The target was a DUF3791 domain-containing protein from Prevotellaceae, possibly a single domain of it. Its site was mostly helical, with a hydrophobic patch and several acidic side chains.

Target sequence: MFSVKDIAEYIVALIAAFANYYQMTEVEAYRYLSSHGAIKVAHDFYDVMHTQSFDDMVQSMASYCRRNGGSL

Starting antibody Fv: VH: QVQLVQSGAEVKKPGSSVKVSCKASGGNMDDYAISWVRQAPGQGLEYLGEVISILDDANYNKKFKGRVTITADKSTSTAYMELSSLRSEDTAVYYCARGNGKSGSYSYILAYWGQGTMVTVSS VL: DVVMTQSPLSLPVTLGQPASISCRSSQSLSLFGGSNYLNWFQQRPGQSPRRLIYKASNRDSGVPDRFSGSGSGTDFTLKISRVEAEDVGVYYCMQNVQFPYTFGQGTKLEIK

This is the structural model for those sequences.
């Protein structure tokens, strides 16, 4: 059984970590990540991502976004 | 049908490198991670790390950082684990494994396993 | 790293009798949603490991219902209700709450 609550909590925390790293609001971070497909990736790969540090996963998300049209 | 087929056994000298392949069938490599786990003779299981093709990223157990490289080639659906600066204590069976990468799947990590590759490091 | 401790390390069992294997973690494997990120694997002699249980209590497809997992937080149990000859092997618990994933030492199940 997969826990939707665990994944939702992780995504919220990842957005907050991304916002902090790039010095933006959480709304701005959510919009950026969502528009470049990173939220779906965080959802689909939760099992491997949640066990890593937020610093590492923020950088992985930024890299993914850059490959998918992102400027950051 | 998921299948993971690994390259054959290797005998290596200390200080050399080994590269083990793992060919995955039954899906798109972007839909799952490929993990590597080893087992020394008569011992338990030890996680080495993983490659996550969609992220273009790999994670390594810090115990092996600097010596292990895990990669994937999407065009051949093949993952690789390279271990350098081999020591006798690296003698082990090396397994690849993958999760279930189906849509909405929160990955059953280590769900499917390869047959294992014996790597023997001896002088 | 999270330390996983199994007991017993050796488990001789009479055919048809129940078996129970304990796994304890050095930190909680429970997350916000109440899921416990604890897995059980079976390795038959000469074979690759096979996952039996994920998230503490969920059986993988094709795993007989005589296998059941339970527990939460730091204490987990794998039970086999009636041991069969094909159950001989080594059983490992593993956590996936913190990278790197770590395994218990293994429990060798034998028919006496």

Residues are numbered sequentially along each chain, and those labelled heavy or light belong to the antibody. Initially, the heavy CDR-H2 loop covered target Val41, Phe45, Val48 and Met49, while the light chain met target Asp6, His50 and Thr51. All structures and binding effects came from computation rather than measurement.

## Round 1

The variant with heavy I52R and S107A was predicted to bind far less strongly than the starting design, the first template. Heavy Ile52 had rested against target Phe45 and Val48, while heavy Ser107 only grazed the target. No reliable pose emerged. A charge would plausibly suit that hydrophobic patch poorly, but neither change was tested alone.

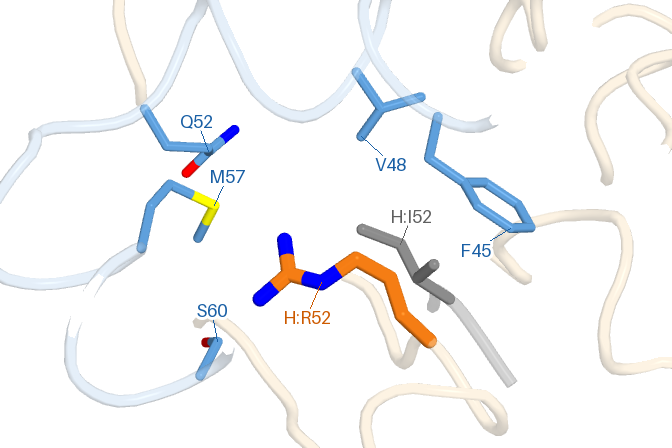
Heavy I52R, with the old side chain gray, the new one orange, and target residues including Phe45 and Val48 blue. Dashes in these pictures mark polar contacts in a single prediction; the text counts only contacts that most of the models share.

## Round 2

Heavy D56N and Y106L with light G33T and F99L greatly underperformed the template in predicted binding. The variant could not be placed with confidence. Losing two rings may have mattered, since heavy Tyr106 had lain against target Ile7 and His43, and light Phe99 against target Thr51 and Gln52.

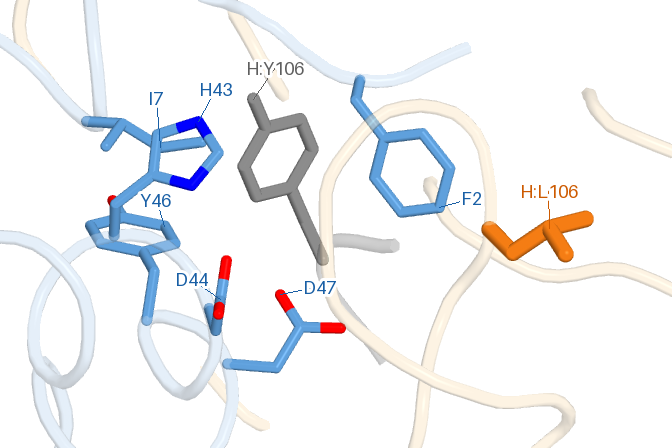
Heavy Y106L, overlaid on the template's pose, near target Ile7 and His43.

## Round 3

Heavy S107T and light Q98S were evaluated together, and the prediction was unfavorable. Both positions made only marginal contact before and after. The cost may have been indirect, as packing was lost elsewhere against target Lys5, Val48 and Met61.

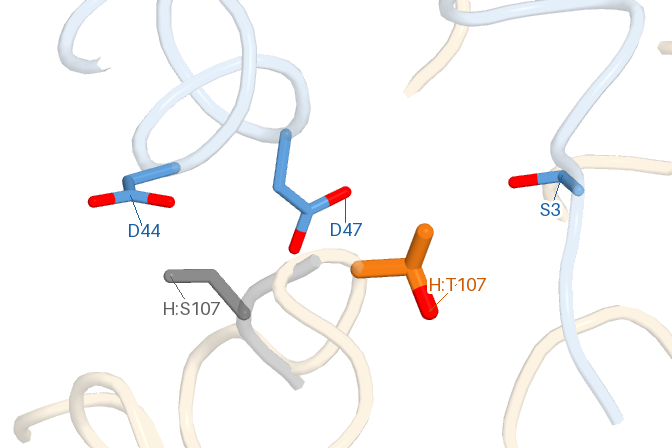
Heavy S107T near target Asp44 and Asp47.

## Round 4

With heavy S107H and I109K and light L31T and S35W, the antibody was expected to bind far less avidly. All four original residues had merely brushed the target, and no dependable pose remained, so the contacts did not explain the decline.

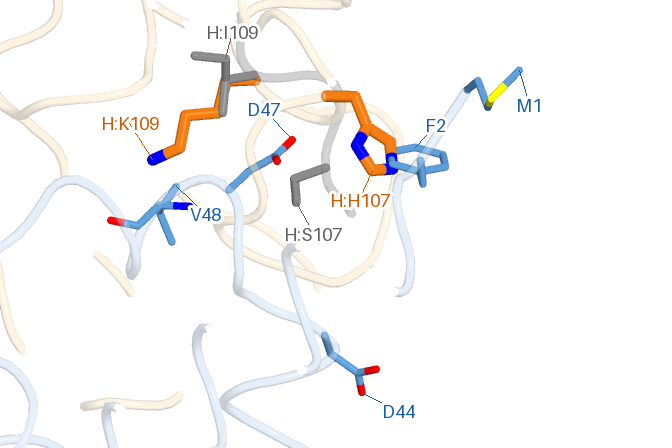
Heavy S107H and I109K, overlaid on the template's pose, near target Asp47 and Val48.

## Round 5

For heavy S103R with light L31K, predicted binding improved, and this variant became the template. Light Lys31 packed against target His50, which the leucine had only skimmed, and light Ser35 gained a hydrogen bond to target Asp6. Heavy position 103 made no lasting contact in either form. Added positive charge may have suited the acidic site.

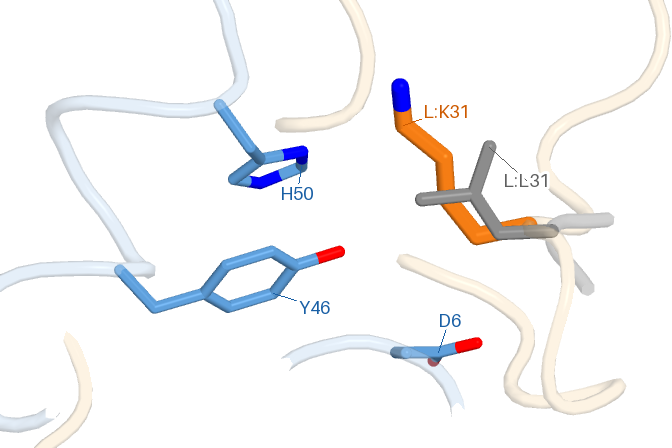
Light L31K near target Asp6, Tyr46 and His50.

## Round 6

Benchmarked against the template, heavy E50V with light N58F, N96S and V97H ranked about equally for predicted binding and was not kept. Heavy Val50 touched target Val48 as the glutamate had, while light Ser96 lacked the earlier backbone hydrogen bond to target His50. New packing on target Ser60 and Tyr64 may have compensated.

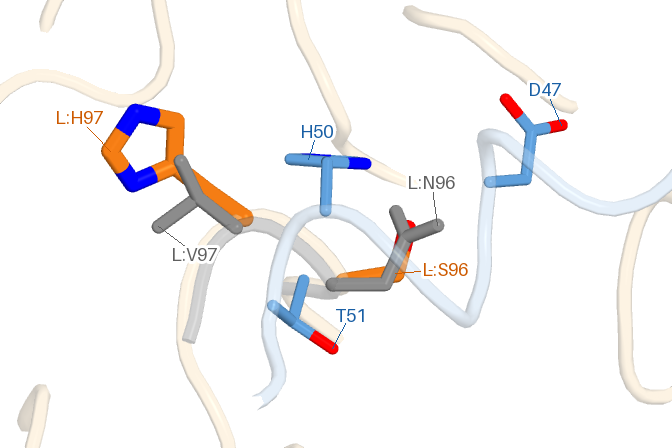
Light N96S and V97H near target Asp47, His50 and Thr51.

## Round 7

The light G33S variant was predicted to bind about as strongly as the template, which stood. Serine kept the backbone hydrogen bond to target Asp6, added another and touched target Lys5. Heavy Tyr108, however, lost its backbone bond to target Asp47, perhaps offsetting these gains.

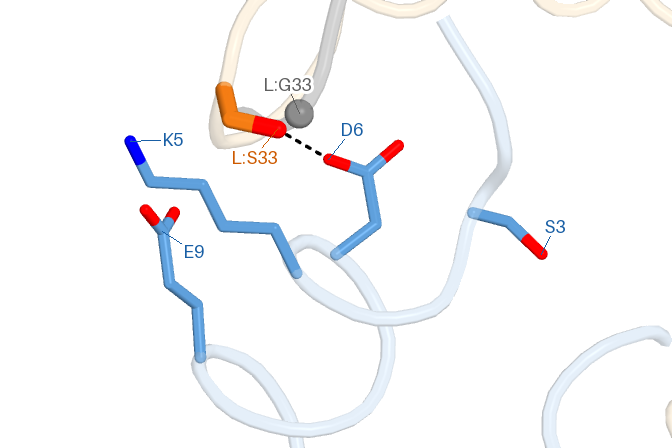
Light G33S near target Lys5 and Asp6.

## Round 8

Heavy D57Y outperformed the template in predicted binding and was carried forward. Aspartate had hydrogen-bonded to target Ser60. Tyrosine instead bonded to target Gln52 and Asp56, and packed against both and against target Met57. Its ring and hydroxyl probably suited this partly polar surface, and removing a negative charge near target Asp56 may also have helped. Neighboring heavy residues gained hydrogen bonds to target Gln52 but gave up contacts with target Val41, Phe45 and Arg67.

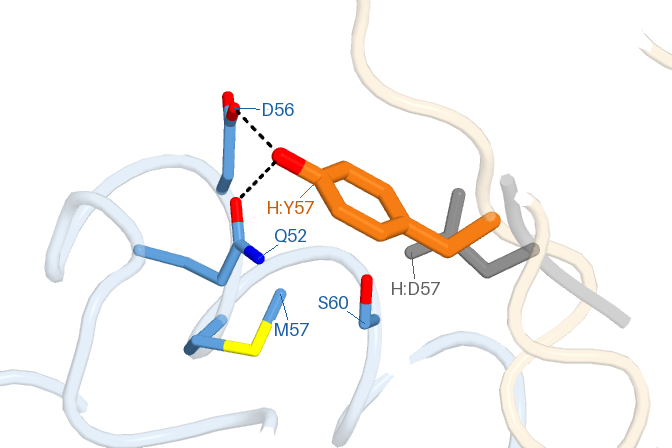
Heavy D57Y near target Gln52, Asp56 and Met57.

## Round 9

Heavy I109L was evaluated next, and the prediction was neutral, leaving the template unchanged. Where isoleucine had made only glancing contact, leucine packed against target Val48 and formed a backbone hydrogen bond to target Asp47, without evident benefit.

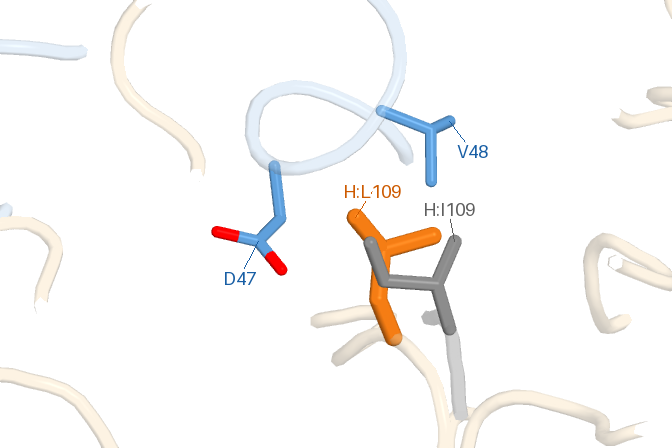
Heavy I109L near target Asp47 and Val48.

## Round 10

With heavy I54V, the antibody was expected to bind much as before, and isoleucine was retained. Valine preserved the packing on target Phe45 and Tyr64 and the backbone bond to target Arg67, suggesting that isoleucine's extra carbon was dispensable.

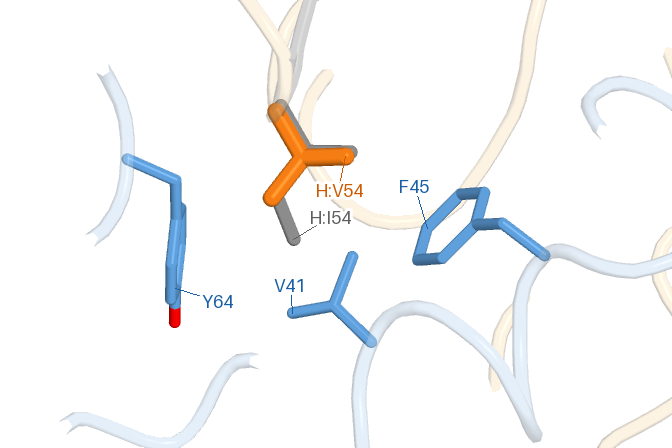
Heavy I54V near target Val41, Phe45 and Tyr64.

## Round 11

For heavy Y57M and N59Y with light Y37R and V97H, predicted binding suffered greatly. Heavy Met57 traded the tyrosine's network for packing on target Ser60, to which heavy Tyr59 hydrogen-bonded. Light Arg37 formed a salt bridge with target Asp47 but lost the bond to target Asp6 and the packing on target Tyr46 and His50. The new contacts apparently could not replace those of the original tyrosines.

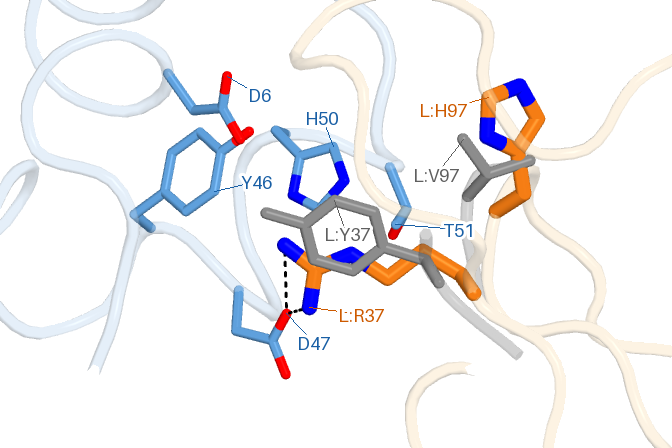
Light Y37R and V97H near target Asp6, Asp47 and His50.

## Round 12

Against the template, heavy L55D, K102H and S107R with light N96T ranked far lower for predicted binding. No trustworthy pose was found. Heavy Leu55 had lain against target Met49 and Met57, where burying a carboxylate would probably be costly, although any of the four changes could have contributed.

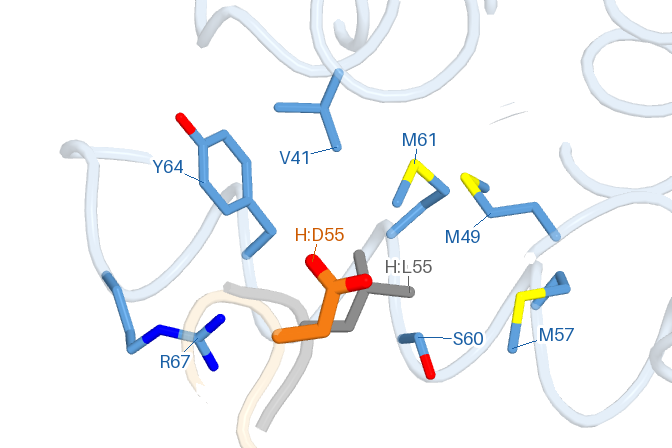
Heavy L55D, overlaid on the template's pose, near target Met49, Met57 and Met61.

## Round 13

The light G34Y variant was predicted to bind about as strongly as the template and was set aside. Tyrosine packed against target Lys5 and Asp6, where glycine had hardly reached. Light Phe32 and Gly33 lost their backbone bonds to target Asp6, suggesting an even exchange.

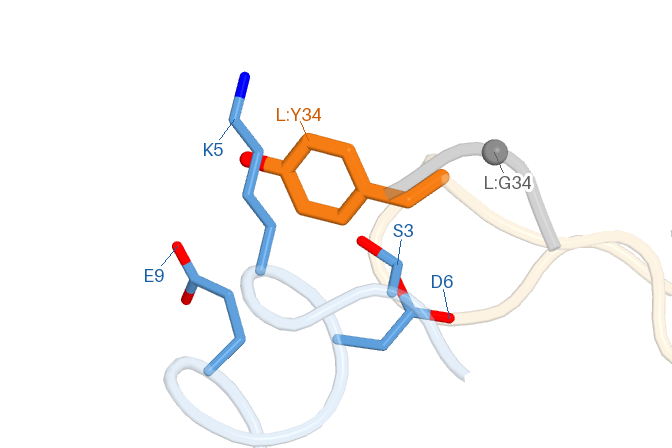
Light G34Y near target Lys5 and Asp6.

## Round 14

Heavy Y57N with light F32Y fell far short of the template in predicted binding. Light Tyr32 exchanged a backbone bond to target Asp6 for packing on target Asp6, Glu9, Tyr10 and Tyr46. The short heavy Asn57 scarcely reached the target, a plausible source of the loss given round 8.

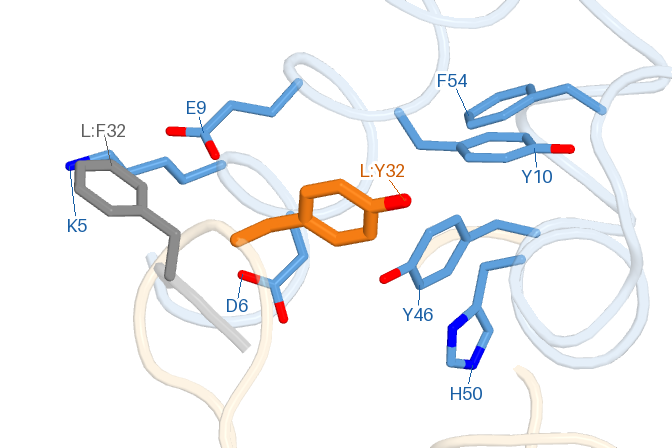
Light F32Y near target Asp6, Glu9, Tyr10 and Tyr46.

## Round 15

Heavy D56Y, G99M and K102R were evaluated with light F32R, and the prediction was favorable, so all four entered the template. Heavy Tyr56 and Met99 packed against target Arg67 and Phe45, respectively, from positions that had made little or no contact. Heavy Arg102 kept the lysine's packing on target Asp44 and added a salt bridge to it, despite lying near the like-charged target Lys40. Light Arg32 formed a salt bridge with target Glu9 in place of the backbone bond to target Asp6. Both charge pairing and fuller packing probably helped, though no change was isolated.

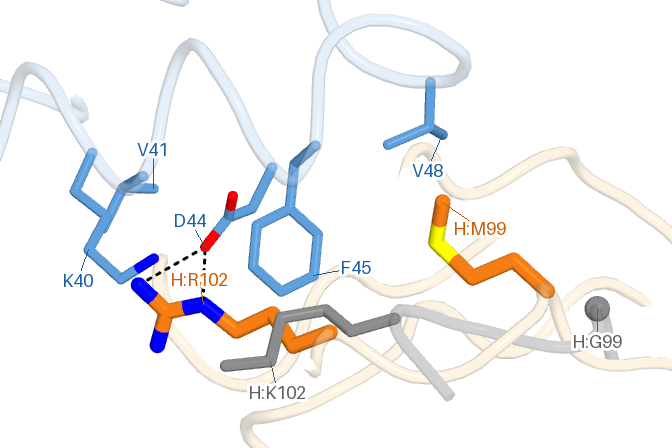
Heavy K102R and G99M near target Lys40, Asp44 and Phe45.

## Round 16

With heavy E50Q and L55Q and light S35N and F99T, the antibody was expected to bind far less avidly. Heavy Gln55 still touched target Met49 and Met61, and the new residues added hydrogen bonds to target Ser60, Asp6 and Thr51. However, heavy Ile52 and Met99 came away from target Phe45, and heavy Ile54 from target Val41. Polar contacts seemed a poor substitute for this hydrophobic packing.

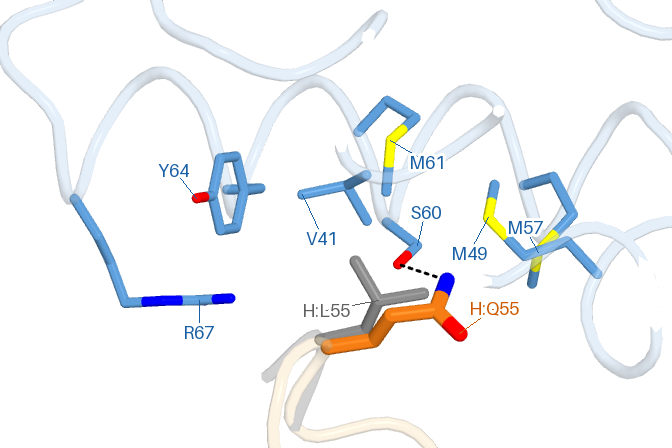
Heavy L55Q near target Met49, Ser60 and Met61.

## Round 17

For heavy Y57N and I109G with light R32Y and G33S, predicted binding suffered severely. Heavy Asn57 again lost the tyrosine's network, heavy Gly109 kept its backbone bond to target Asp47 but none of its packing, and light Tyr32 gave up the salt bridge to target Glu9. Extra contacts from light Tyr32 and Ser33 apparently could not compensate.

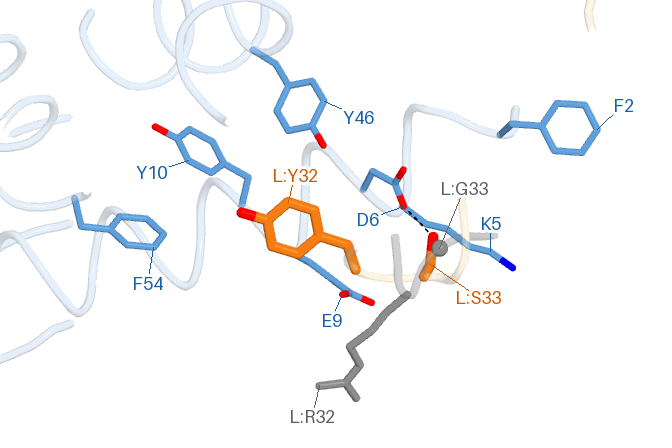
Light R32Y and G33S near target Lys5, Asp6 and Glu9.

## The final design

The round 15 variant was the best overall, with predicted binding far better than at the start. It carried heavy D56Y, D57Y, G99M, K102R and S103R, and light L31K and F32R.

Final sequences: VH: QVQLVQSGAEVKKPGSSVKVSCKASGGNMDDYAISWVRQAPGQGLEYLGEVISILYYANYNKKFKGRVTITADKSTSTAYMELSSLRSEDTAVYYCARMNGRRGSYSYILAYWGQGTMVTVSS VL: DVVMTQSPLSLPVTLGQPASISCRSSQSLSKRGGSNYLNWFQQRPGQSPRRLIYKASNRDSGVPDRFSGSGSGTDFTLKISRVEAEDVGVYYCMQNVQFPYTFGQGTKLEIK

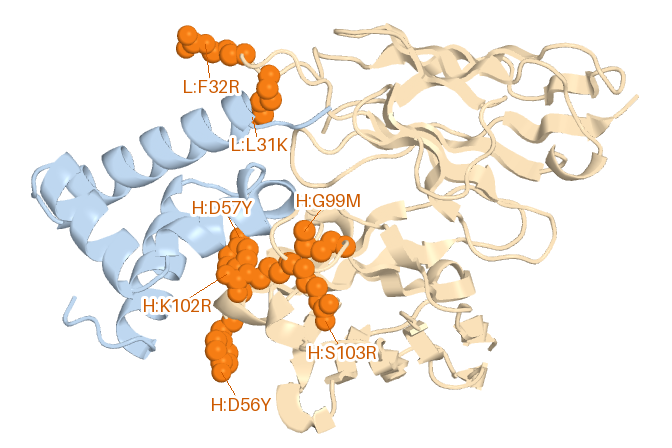
The final complex, with the target pale blue, the antibody pale orange and the changed side chains as orange spheres.

The predictions favored hydrophobic side chains at heavy 52, 54, 55 and 99, covering the patch around target Phe45, Val48 and Met49. The clearest preference was for tyrosine at heavy 57, against target Gln52, Asp56 and Met57. Aromatic residues at heavy 56 and 106 and light 37 and 99 extended the interface, while arginines at heavy 102 and light 32 paired with target Asp44 and Glu9, although these positions were only tested in combination.

The predictions disfavored variants that put charged or polar residues at heavy 52 or 55, or that removed heavy Tyr57, heavy Tyr106, light Tyr37 or light Phe99. Additional contacts around target Lys5 and Asp6 from light 33 or 34 offered no predicted gain on their own.